# Antibody Fv designs against a VRR-NUC domain-containing protein

Target, a VRR-NUC domain-containing protein: METAFLGQVLELAAIYGWQAAHFRPALTGRGWRTPVQGSLGKGWPDLVLIRGTRLIFVELKASKGKLHPDQERVLNLLGQAAEIHVWFPADFDRIVETLR

Starting Fv, with each chain numbered sequentially: VH: QVQLVQSGAEVKKPGSSVKVSCKASGYTFSGFNIHWVRQAPGQGLEWIGVILLLVGIAAYNQKFKGRATITADKSTSTAYMELSSLRSEDTAVYYCARTSFDEELGVFYMGVWGQGTLVTVSS VL: QIQLTQSPSSLSASVGDRVTITCSASSSVSSVYWYQQKPGKAPKAWIYKTSNLESGVPSRFSGSGSGTDYTLTISSLQPEDFATYYCQQFSEGQLTFGGGTKVEIK

A model of the two together, with the target as the first chain:
């Protein structure tokens, strides 16, 4: 579900001219983690999307997924300077509107 | 087994329209997107457009805007490409192709192709 | 939209030869994708994201490049490598192909 959702979001973003960076977990010395260091590393979002002057940070969630407190903290900080979203598969119509 | 089976060859007159079908099997149809690509005799590949099946939105090569219409019927797992106002230079093999997604690299590409449909436009 | 220029448009080489095909973009792209097409057949995905071989592609094939300049290399040409090879990119909502490179075995 999340893999298919990620692929659909990435293809939609490409269609509308966005460039994307996807941060995925990797095996580290402390187990599976997103390999981002520093005070924002824990809870760092899944995607960064850039088109022109728009910069969007996105956390992708499975249909029944929950936003972890660390993720919420990081998104709140990013939201002070950039557009942030938490997207579930059910949000796809809104995702289209956002990326159009 | 993922498979795309296209409709048979067509002969059309200039000024008419053609609608090519692409029936998908072996996967969840709405979970992947369908591209359309054509190839004139002896020529290279040319992208027509793509349909994003989850939401039914199509995007097009600027060259074909206004003439190409890409649709899908989820109940029959079939994608369609219609090209209107046909000219002799529209004679080509028309391919549908489903996206493949590499999760590790976060990329998509045209990984599964239909067999092609020859459309001949002649007077 | 970004144009991809493939070079050469065709070539003939002997079995065992090293073959290099180039794909030049009119402006910088993040990666290219390569497709193999044999006469009368649909294209097949061959190399994705510049350097990753599709399942079943022999290890004699490789891809490299960045920015505007990309290559597909066959280290030791085999008879079954007779085909036309197309590069492809997708940026700014537009997908474009190179003109193709036809590889013929002497």
């Amino acid at each position: 579900m999340e893999t298919a959702f990620l692929g659909q979001v990435l293809e939609l973003a490409a269609i509308y001219g966005w460039q994307a960076a996807h941060f995925r977990p990797a095996l580290t010395g402390r187990g599976w983690r997103t390999p981002v260091q520093g005070s924002l590393g824990k809870g760092w979002p899944d995607l960064v999307l850039i088109r022109g002057t728009r910069l969007i940070f996105v956390e992708l969630k499975a249909s029944k997924g929950k936003l972890h407190p660390d993720q919420e903290r990081v998104l709140n900080l990013l939201g002070q300077a950039a557009e942030i979203h938490v997207w579930f598969p059910a949000d796809f119509d809104r995702i289209v509107e956002t990326l159009r | 087994q993922v498979q795309l089976v296209q409709s048979g060859a067509e002969v059309k007159k200039p000024g008419s329209s053609v609608k090519v079908s692409c029936k998908a099997s072996g996967y969840t149809f709405s979970g992947f997107n369908i591209h359309w690509v054509r190839q004139a005799p002896g020529q290279g590949l040319e992208w027509i457009g793509v349909i994003l099946l989850l939401v039914g939105i199509a995007a097009y090569n600027q060259k074909f805007k206004g003439r190409a219409t890409i649709t899908a019927d989820k109940s029959t797992s079939t994608a369609y490409m219609e090209l209107s106002s046909l000219r002799s230079e529209d004679t080509a093999v028309y391919y549908c192709a489903r996206t493949s997604f590499d999760e590790e690299l976060g990329v998509f590409y045209m990984g599964v192709w239909g067999q092609g449909t020859l459309v001949t436009v002649s007077s | 939209q970004i144009q991809l220029t493939q070079s050469p448009s065709s070539l003939s080489a002997s079995v065992g030869d090293r073959v290099t095909i180039t794909c030049s973009a009119s402006s910088s792209v993040s990666s290219v994708y390569w497709y193999q097409q044999k006469p009368g057949k649909a294209p097949k995905a061959w190399i994705y994201k510049t350097s990753n071989l599709e399942s079943g592609v022999p290890s004699r094939f490789s891809g490299s490049g960045s920015g505007t300049d990309y290559t597909l290399t066959i280290s030791s040409l085999q008879p079954e490598d007779f085909a036309t090879y197309y590069c492809q990119q997708f940026s700014e909502g537009q997908l474009t192909f190179g003109g193709g490179t036809k590889v013929e075995i002497k």

All structures and binding outcomes described here were computed, and none was measured in an experiment.

## The heavy-chain loops and CDR-L3

The first design changed heavy isoleucine 57 to valine and ranked about level with the starting Fv, which served as the baseline. Both side chains lay against target Val96 from their place in CDR-H2, so that contact survived the removal of one carbon. Elsewhere, heavy Val55 lost its packing with target Val96, and heavy Thr99 with target Glu11, at no evident cost. Isoleucine was retained.

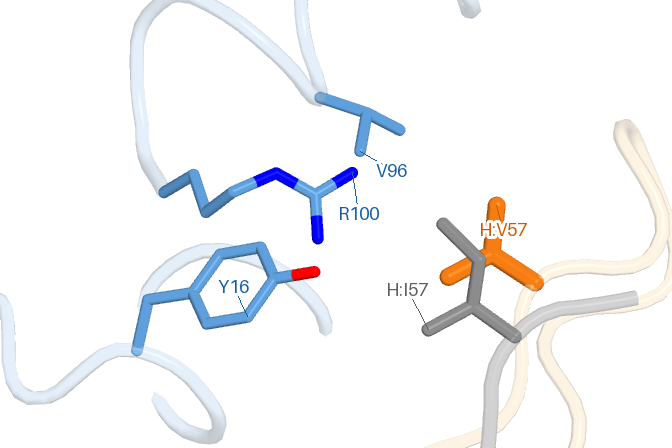
Heavy isoleucine 57 to valine, with the old side chain in gray, the new one in orange, and target Tyr16, Val96 and Arg100 in blue. In every panel, a dashed line is a polar contact in that particular model; the description keeps to bonds found in a majority of the models.

Changing heavy threonine 99 to histidine was predicted to be very harmful. The threonine, at the base of CDR-H3, had rested against target Glu11, whereas the histidine design could not be placed reliably on the target. An imidazole ring may be too large for this site, although there were no dependable new contacts to confirm it. The edit was dropped.

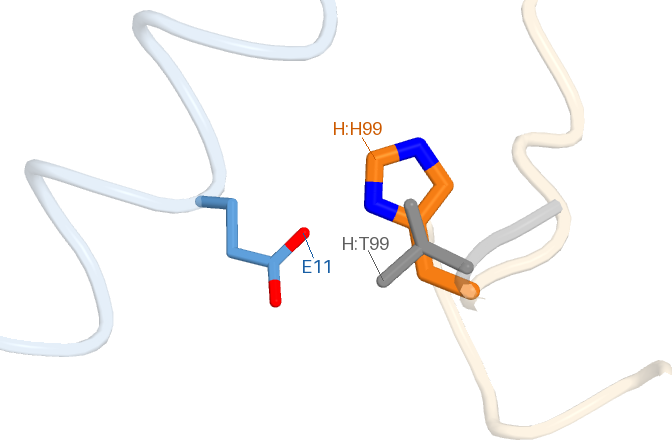
Heavy threonine 99 to histidine, beside target Glu11.

The next design combined heavy leucine 54 to phenylalanine with light glycine 93 to aspartate, and it ranked lower. In the baseline, heavy Leu54 of CDR-H2 touched target Gln8 and Phe92, while light Gly93 of CDR-L3 shared a backbone-to-backbone hydrogen bond with target Ala14. The edited complex was too uncertain to interpret, so the decline could not be assigned to the larger ring, the new charge or the loss of glycine's flexibility. Neither edit was kept.

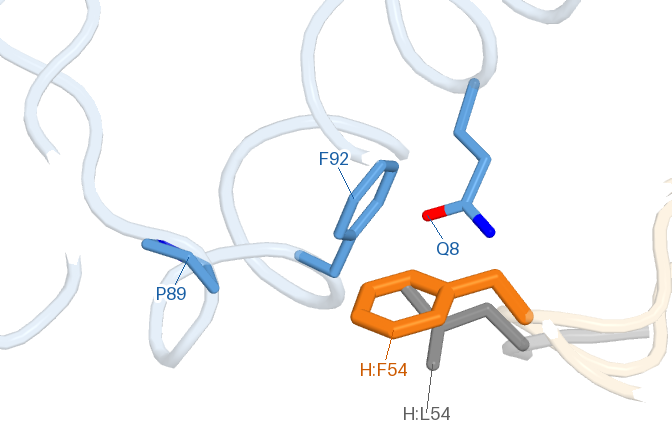
Heavy leucine 54 to phenylalanine, with target Gln8, Pro89 and Phe92.

Light phenylalanine 90 to tryptophan was predicted to be harmless but brought no gain. Either ring at this CDR-L3 position covered target Ala14 and Ile15, and the tryptophan added a hydrogen bond to the backbone of target Ala14. The cost of fitting a larger ring may have offset that bond. The baseline stayed as it was.

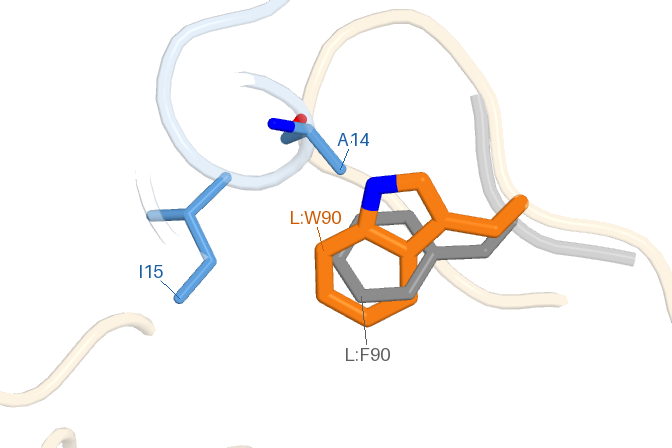
Light phenylalanine 90 to tryptophan, next to target Ala14 and Ile15.

With heavy phenylalanine 108 changed to leucine, predicted affinity fell. The phenylalanine in CDR-H3 had spanned Leu10, Glu11 and Ala14 on a target helix. Leucine still met target Leu10 and Glu11 but reached Gly7 instead of Ala14. The flat ring probably fitted this stretch of helix better than a branched side chain did, and it was retained.

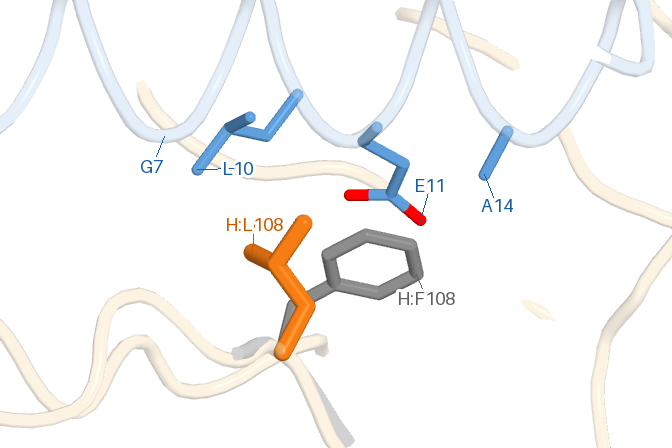
Heavy phenylalanine 108 to leucine, with target Gly7, Leu10, Glu11 and Ala14.

A design changing heavy asparagine 33 to tyrosine ranked far lower and was discarded. The asparagine, in CDR-H1, had both lain against target Glu11 and hydrogen-bonded to it, with heavy His35 bonding to the same glutamate. No trustworthy arrangement emerged for the tyrosine design. A plausible inference is that the bulky ring crowded a polar site suited to a short hydrogen-bond donor.

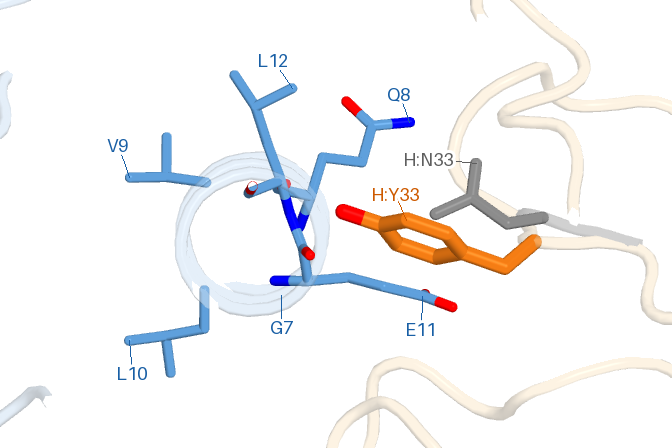
Heavy asparagine 33 to tyrosine, laid onto the earlier design's pose alongside target residues Gly7 through Leu12.

Predicted affinity rose when heavy leucine 54 was changed to arginine. The arginine preserved the packing with target Gln8 and Phe92, extended it to Pro89, and formed hydrogen bonds to Gln8 and the backbone of Pro89. Its long aliphatic stem could plausibly stand in for leucine while its guanidinium group engaged polar partners that leucine could not. This design became the baseline.

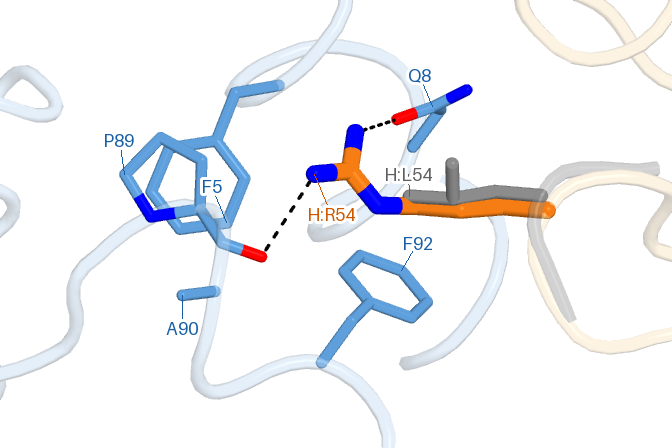
Heavy leucine 54 to arginine, among target Phe5, Gln8, Pro89 and Phe92.

Light phenylalanine 90 to leucine was predicted to be helpful and was also carried forward. Where the ring had touched target Ala14 and Ile15, the leucine in this model engaged only Ile15. Heavy Ile57 also drew away from target Val96, and heavy Glu104 lost its packing with target Arg24. These losses did not explain the gain, although a smaller aliphatic side chain may have seated more easily against target Ile15 than either aromatic ring.

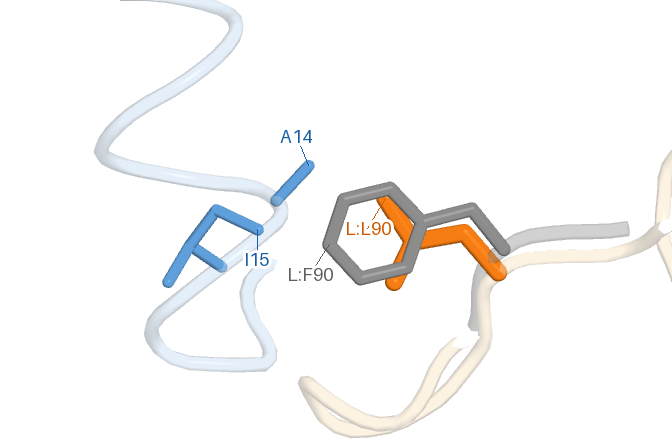
Light phenylalanine 90 to leucine, next to target Ala14 and Ile15.

## Target Arg24 and the helix around Glu11

Changing heavy glutamate 104 to aspartate left predicted affinity essentially unchanged. Both versions of this CDR-H3 residue made a backbone hydrogen bond to Arg24, in a loop of the target. A main-chain contact should depend little on side-chain length, and the negative charge was conserved, which may account for the tolerance. The baseline kept its glutamate.

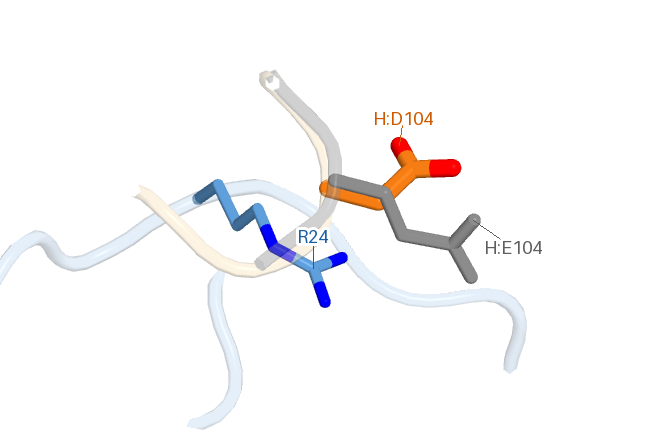
Heavy glutamate 104 to aspartate, beside target Arg24.

Heavy asparagine 33 to serine and light glycine 93 to lysine, made together, were predicted to be harmful. The serine still hydrogen-bonded to target Glu11 but no longer packed against it. Light Gly93 by now only grazed target Ala14, Ile15 and Gly17, and the lysine settled against target Tyr16 and Gly17. Packing also returned between heavy Leu52 and target Leu12, and between heavy Ile57 and target Val96. A looser fit around the glutamate or an ill-suited lysine could have outweighed these additions, but the effects were not separated. Both edits were dropped.

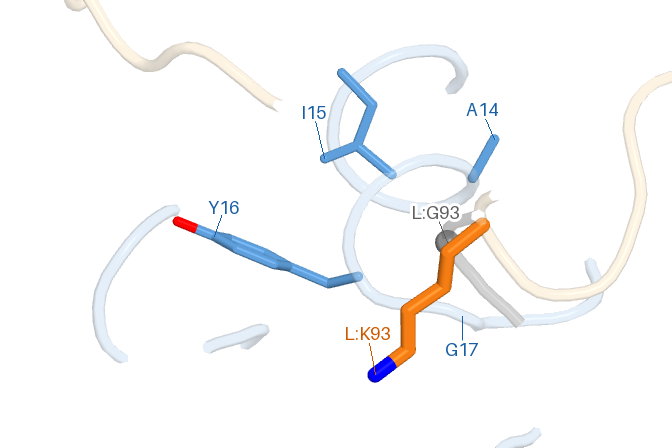
Light glycine 93 to lysine, with target Ala14, Ile15, Tyr16 and Gly17.

Predicted affinity fell sharply on changing heavy phenylalanine 108 to tyrosine. The new ring stayed on target Glu11 and Ala14 but lost Leu10, while heavy Leu52 and Ile57 again picked up target Leu12 and Val96, respectively. Such modest shifts did not account for the size of the drop. The added hydroxyl may have been crowded or buried without a partner, which, together with the leucine result, suggested a site closely matched to a plain phenyl ring. Phenylalanine stayed.

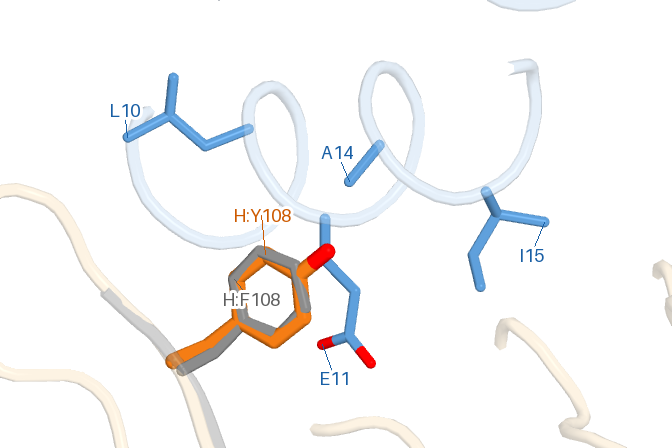
Heavy phenylalanine 108 to tyrosine, with target Leu10, Glu11, Ala14 and Ile15.

## CDR-H2 and CDR-H3 along the target helices

A design pairing heavy arginine 54 to isoleucine with heavy isoleucine 57 to methionine ranked below the baseline. Heavy Ile54 touched only target Phe92, giving up the arginine's packing and hydrogen bonds at target Gln8 and Pro89. Heavy Met57 rested on target Val96, which its predecessor had only brushed, along with target Tyr16 and Arg100. Loss of the arginine contacts was a plausible cause, though the methionine was not tested alone. The pair was not adopted.

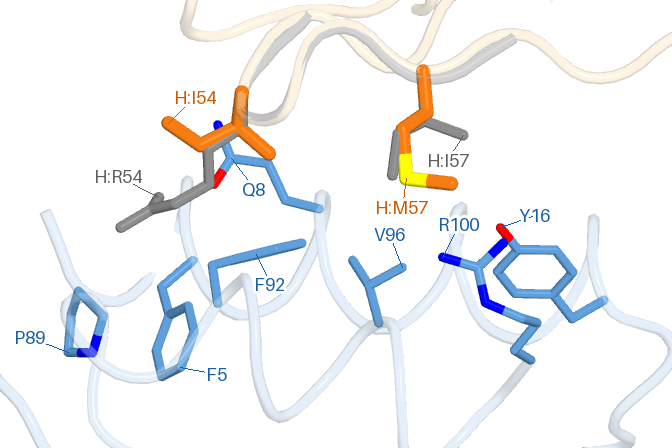
Heavy arginine 54 to isoleucine and heavy isoleucine 57 to methionine, with target residues including Gln8, Pro89, Phe92 and Val96.

Heavy threonine 99 to tyrosine ranked far lower and was set aside. In this baseline the threonine both touched target Glu11 and hydrogen-bonded to it, but with tyrosine the binding geometry could not be modelled with confidence. Histidine had behaved the same way. Since both rings can donate hydrogen bonds, lack of room seemed a likelier reason than lack of a polar group.

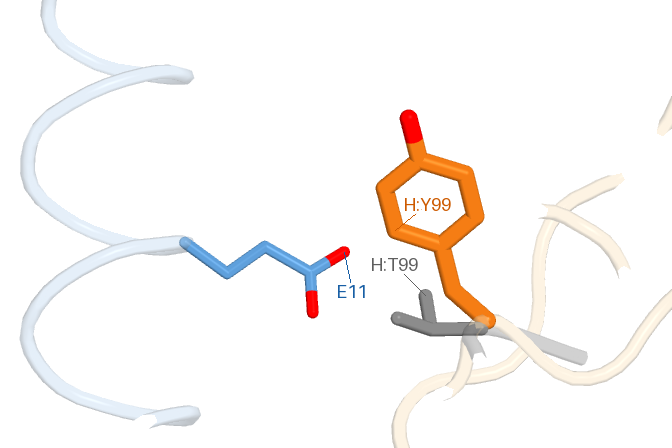
Heavy threonine 99 to tyrosine, beside target Glu11.

When heavy arginine 54 to serine was combined with heavy phenylalanine 101 to tyrosine, predicted affinity fell. Of the arginine's partners, serine kept only target Phe92. Heavy Phe101 in CDR-H3 had covered target Thr3, Leu6, Gly7 and Leu10, whereas tyrosine retained just Gly7 and formed a hydrogen bond to target Glu11. Heavy Val55 gained contact with target Asp93, and heavy Gly31 lost its backbone hydrogen bond to target Gln8. Both edited sites had surrendered packing, so either could have contributed, and neither edit was carried forward.

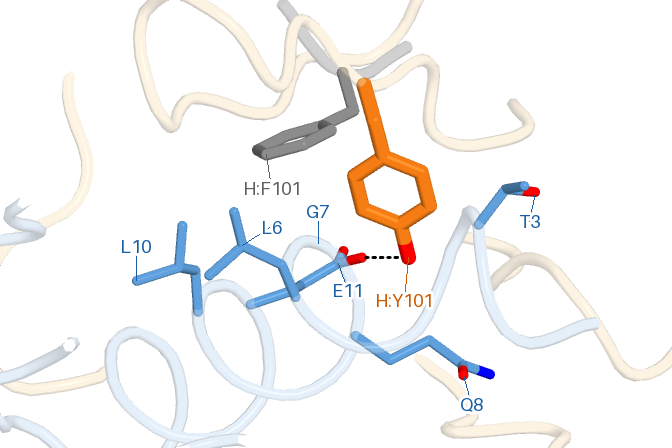
Heavy phenylalanine 101 to tyrosine, with target Thr3, Leu6, Gly7, Leu10 and Glu11.

Changing heavy leucine 52 to phenylalanine gave a design that ranked higher. The leucine in CDR-H2 had been making only marginal contact with target Leu12, whereas the ring lay across target Glu11, Leu12 and Ile15, apparently filling spare room along the helix. Nearby, heavy framework residue Trp47 met target Ile15, heavy Ile57 regained target Val96, and heavy Val55 moved from target Val96 to Asp93. Heavy Arg54 lost its hydrogen bond to the backbone of target Pro89, a cost that the broader hydrophobic packing seemed to outweigh. Heavy Phe52 entered the baseline.

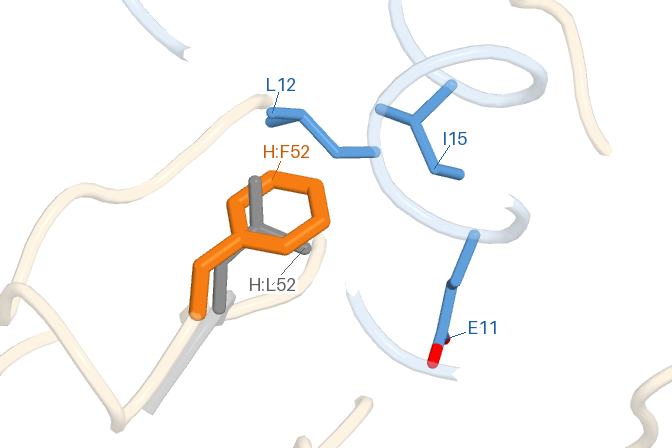
Heavy leucine 52 to phenylalanine, with target Glu11, Leu12 and Ile15.

## The surface around target Gln8

Heavy arginine 54 to histidine was predicted to be harmful. Histidine remained against target Gln8 and Phe92 but did not reproduce the hydrogen bond to Gln8, and heavy Val55 lost contact with target Asp93. The shorter side chain appeared to give up a polar interaction without adding packing in exchange. Arginine was retained.

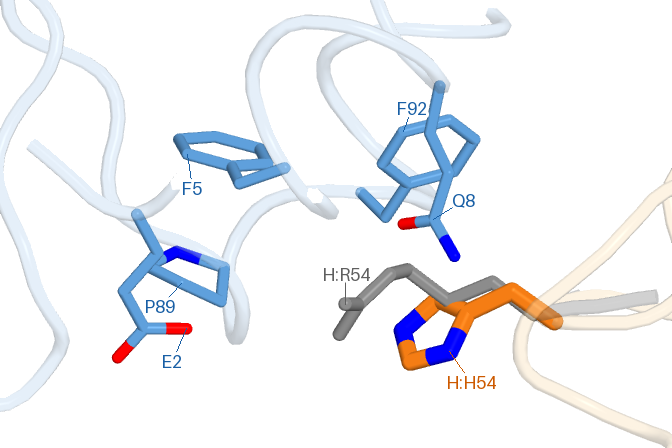
Heavy arginine 54 to histidine, among target Phe5, Gln8, Pro89 and Phe92.

With heavy arginine 54 changed to tryptophan, predicted affinity held about steady. Tryptophan also lacked the hydrogen bond to target Gln8, but its broad indole contacted target Ala4, Phe5 and Pro89 as well as Gln8 and Phe92. Heavy Asn33 meanwhile gained a hydrogen bond to target Gln8. These additions may have supplied the compensation that the histidine design lacked. The baseline was left unchanged.

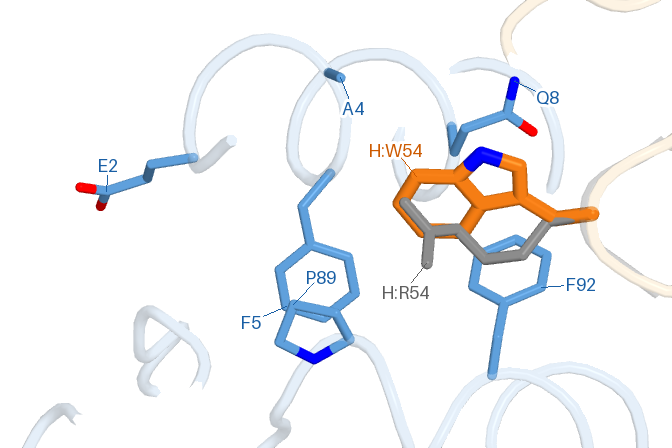
Heavy arginine 54 to tryptophan, among target Ala4, Phe5, Gln8, Pro89 and Phe92.

A design combining heavy glycine 31 to lysine with heavy alanine 58 to glycine ranked higher, and both edits were kept. Heavy Lys31 in CDR-H1 preserved the backbone hydrogen bond to target Gln8 and added packing against target Ala4. Heavy position 58 in CDR-H2 had no persistent contact with the target before or after, and heavy Phe52 ceased to pack against target Glu11. The lysine may have helped by covering more of the helix, or the glycine by letting its loop adjust, but neither edit was tested alone.

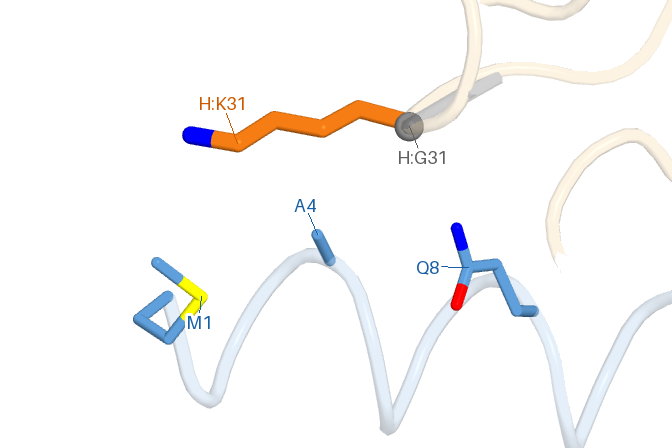
Heavy glycine 31 to lysine, with target Met1, Ala4 and Gln8.

## The whole interface

The best design overall had this sequence: VH: QVQLVQSGAEVKKPGSSVKVSCKASGYTFSKFNIHWVRQAPGQGLEWIGVIFLRVGIGAYNQKFKGRATITADKSTSTAYMELSSLRSEDTAVYYCARTSFDEELGVFYMGVWGQGTLVTVSS VL: QIQLTQSPSSLSASVGDRVTITCSASSSVSSVYWYQQKPGKAPKAWIYKTSNLESGVPSRFSGSGSGTDYTLTISSLQPEDFATYYCQQLSEGQLTFGGGTKVEIK

It carried heavy glycine 31 to lysine, leucine 52 to phenylalanine, leucine 54 to arginine and alanine 58 to glycine, together with light phenylalanine 90 to leucine. It ranked far higher than the starting Fv, and its interface was predicted with confidence. In this model light Leu90 touched both Ala14 and Ile15 of the target, and heavy Phe108 rested on target Glu11 and Ala14.

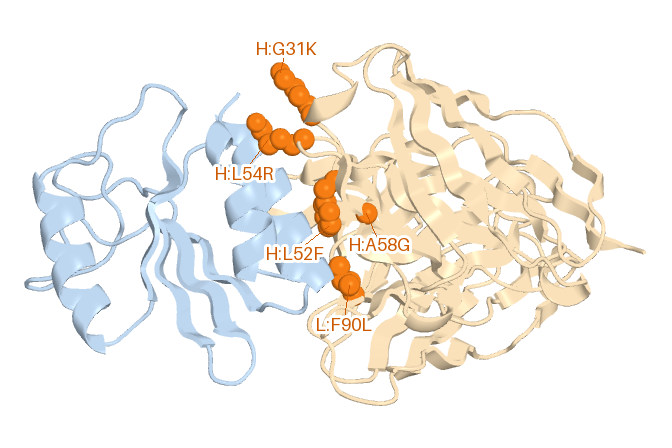
The whole final complex, with the target in pale blue, the binder in pale orange and the side chains that differ from the start as orange spheres.

The predictions favored a binder that surrounded target Glu11 with compact hydrogen-bonding side chains, here heavy Asn33, His35 and Thr99, and covered the neighboring helix surface with well-fitted nonpolar ones. Phenylalanine was preferred to leucine at heavy 52, against target Leu12 and Ile15, and to both leucine and tyrosine at heavy 108. At light 90, also on target Ile15, leucine was preferred to an aromatic ring. Heavy Phe101 covered the helix from target Thr3 to Leu10, although its only replacement came in a pair.

Between target Gln8 and Phe92, the predictions favored a far-reaching side chain at heavy 54, either arginine, which packed and hydrogen-bonded, or tryptophan, which ranked similarly with wider packing. Heavy Ser30 and Lys31 held target Gln8 through backbone hydrogen bonds, and heavy Lys31 and Gly58 were supported only as a combination. Conservative shortening was tolerated at heavy 57 and 104.

The edits most clearly to be avoided were bulky rings at heavy 33 or 99 and tyrosine at heavy 108, followed by leucine at heavy 108 and histidine at heavy 54. Charged residues at light 93, and isoleucine, serine or phenylalanine at heavy 54, appeared only in lower-ranked pairs, so the case against them was less direct. Added contacts alone did not reliably raise predicted affinity, which seemed to depend more on matching each side chain's size and polarity to its site.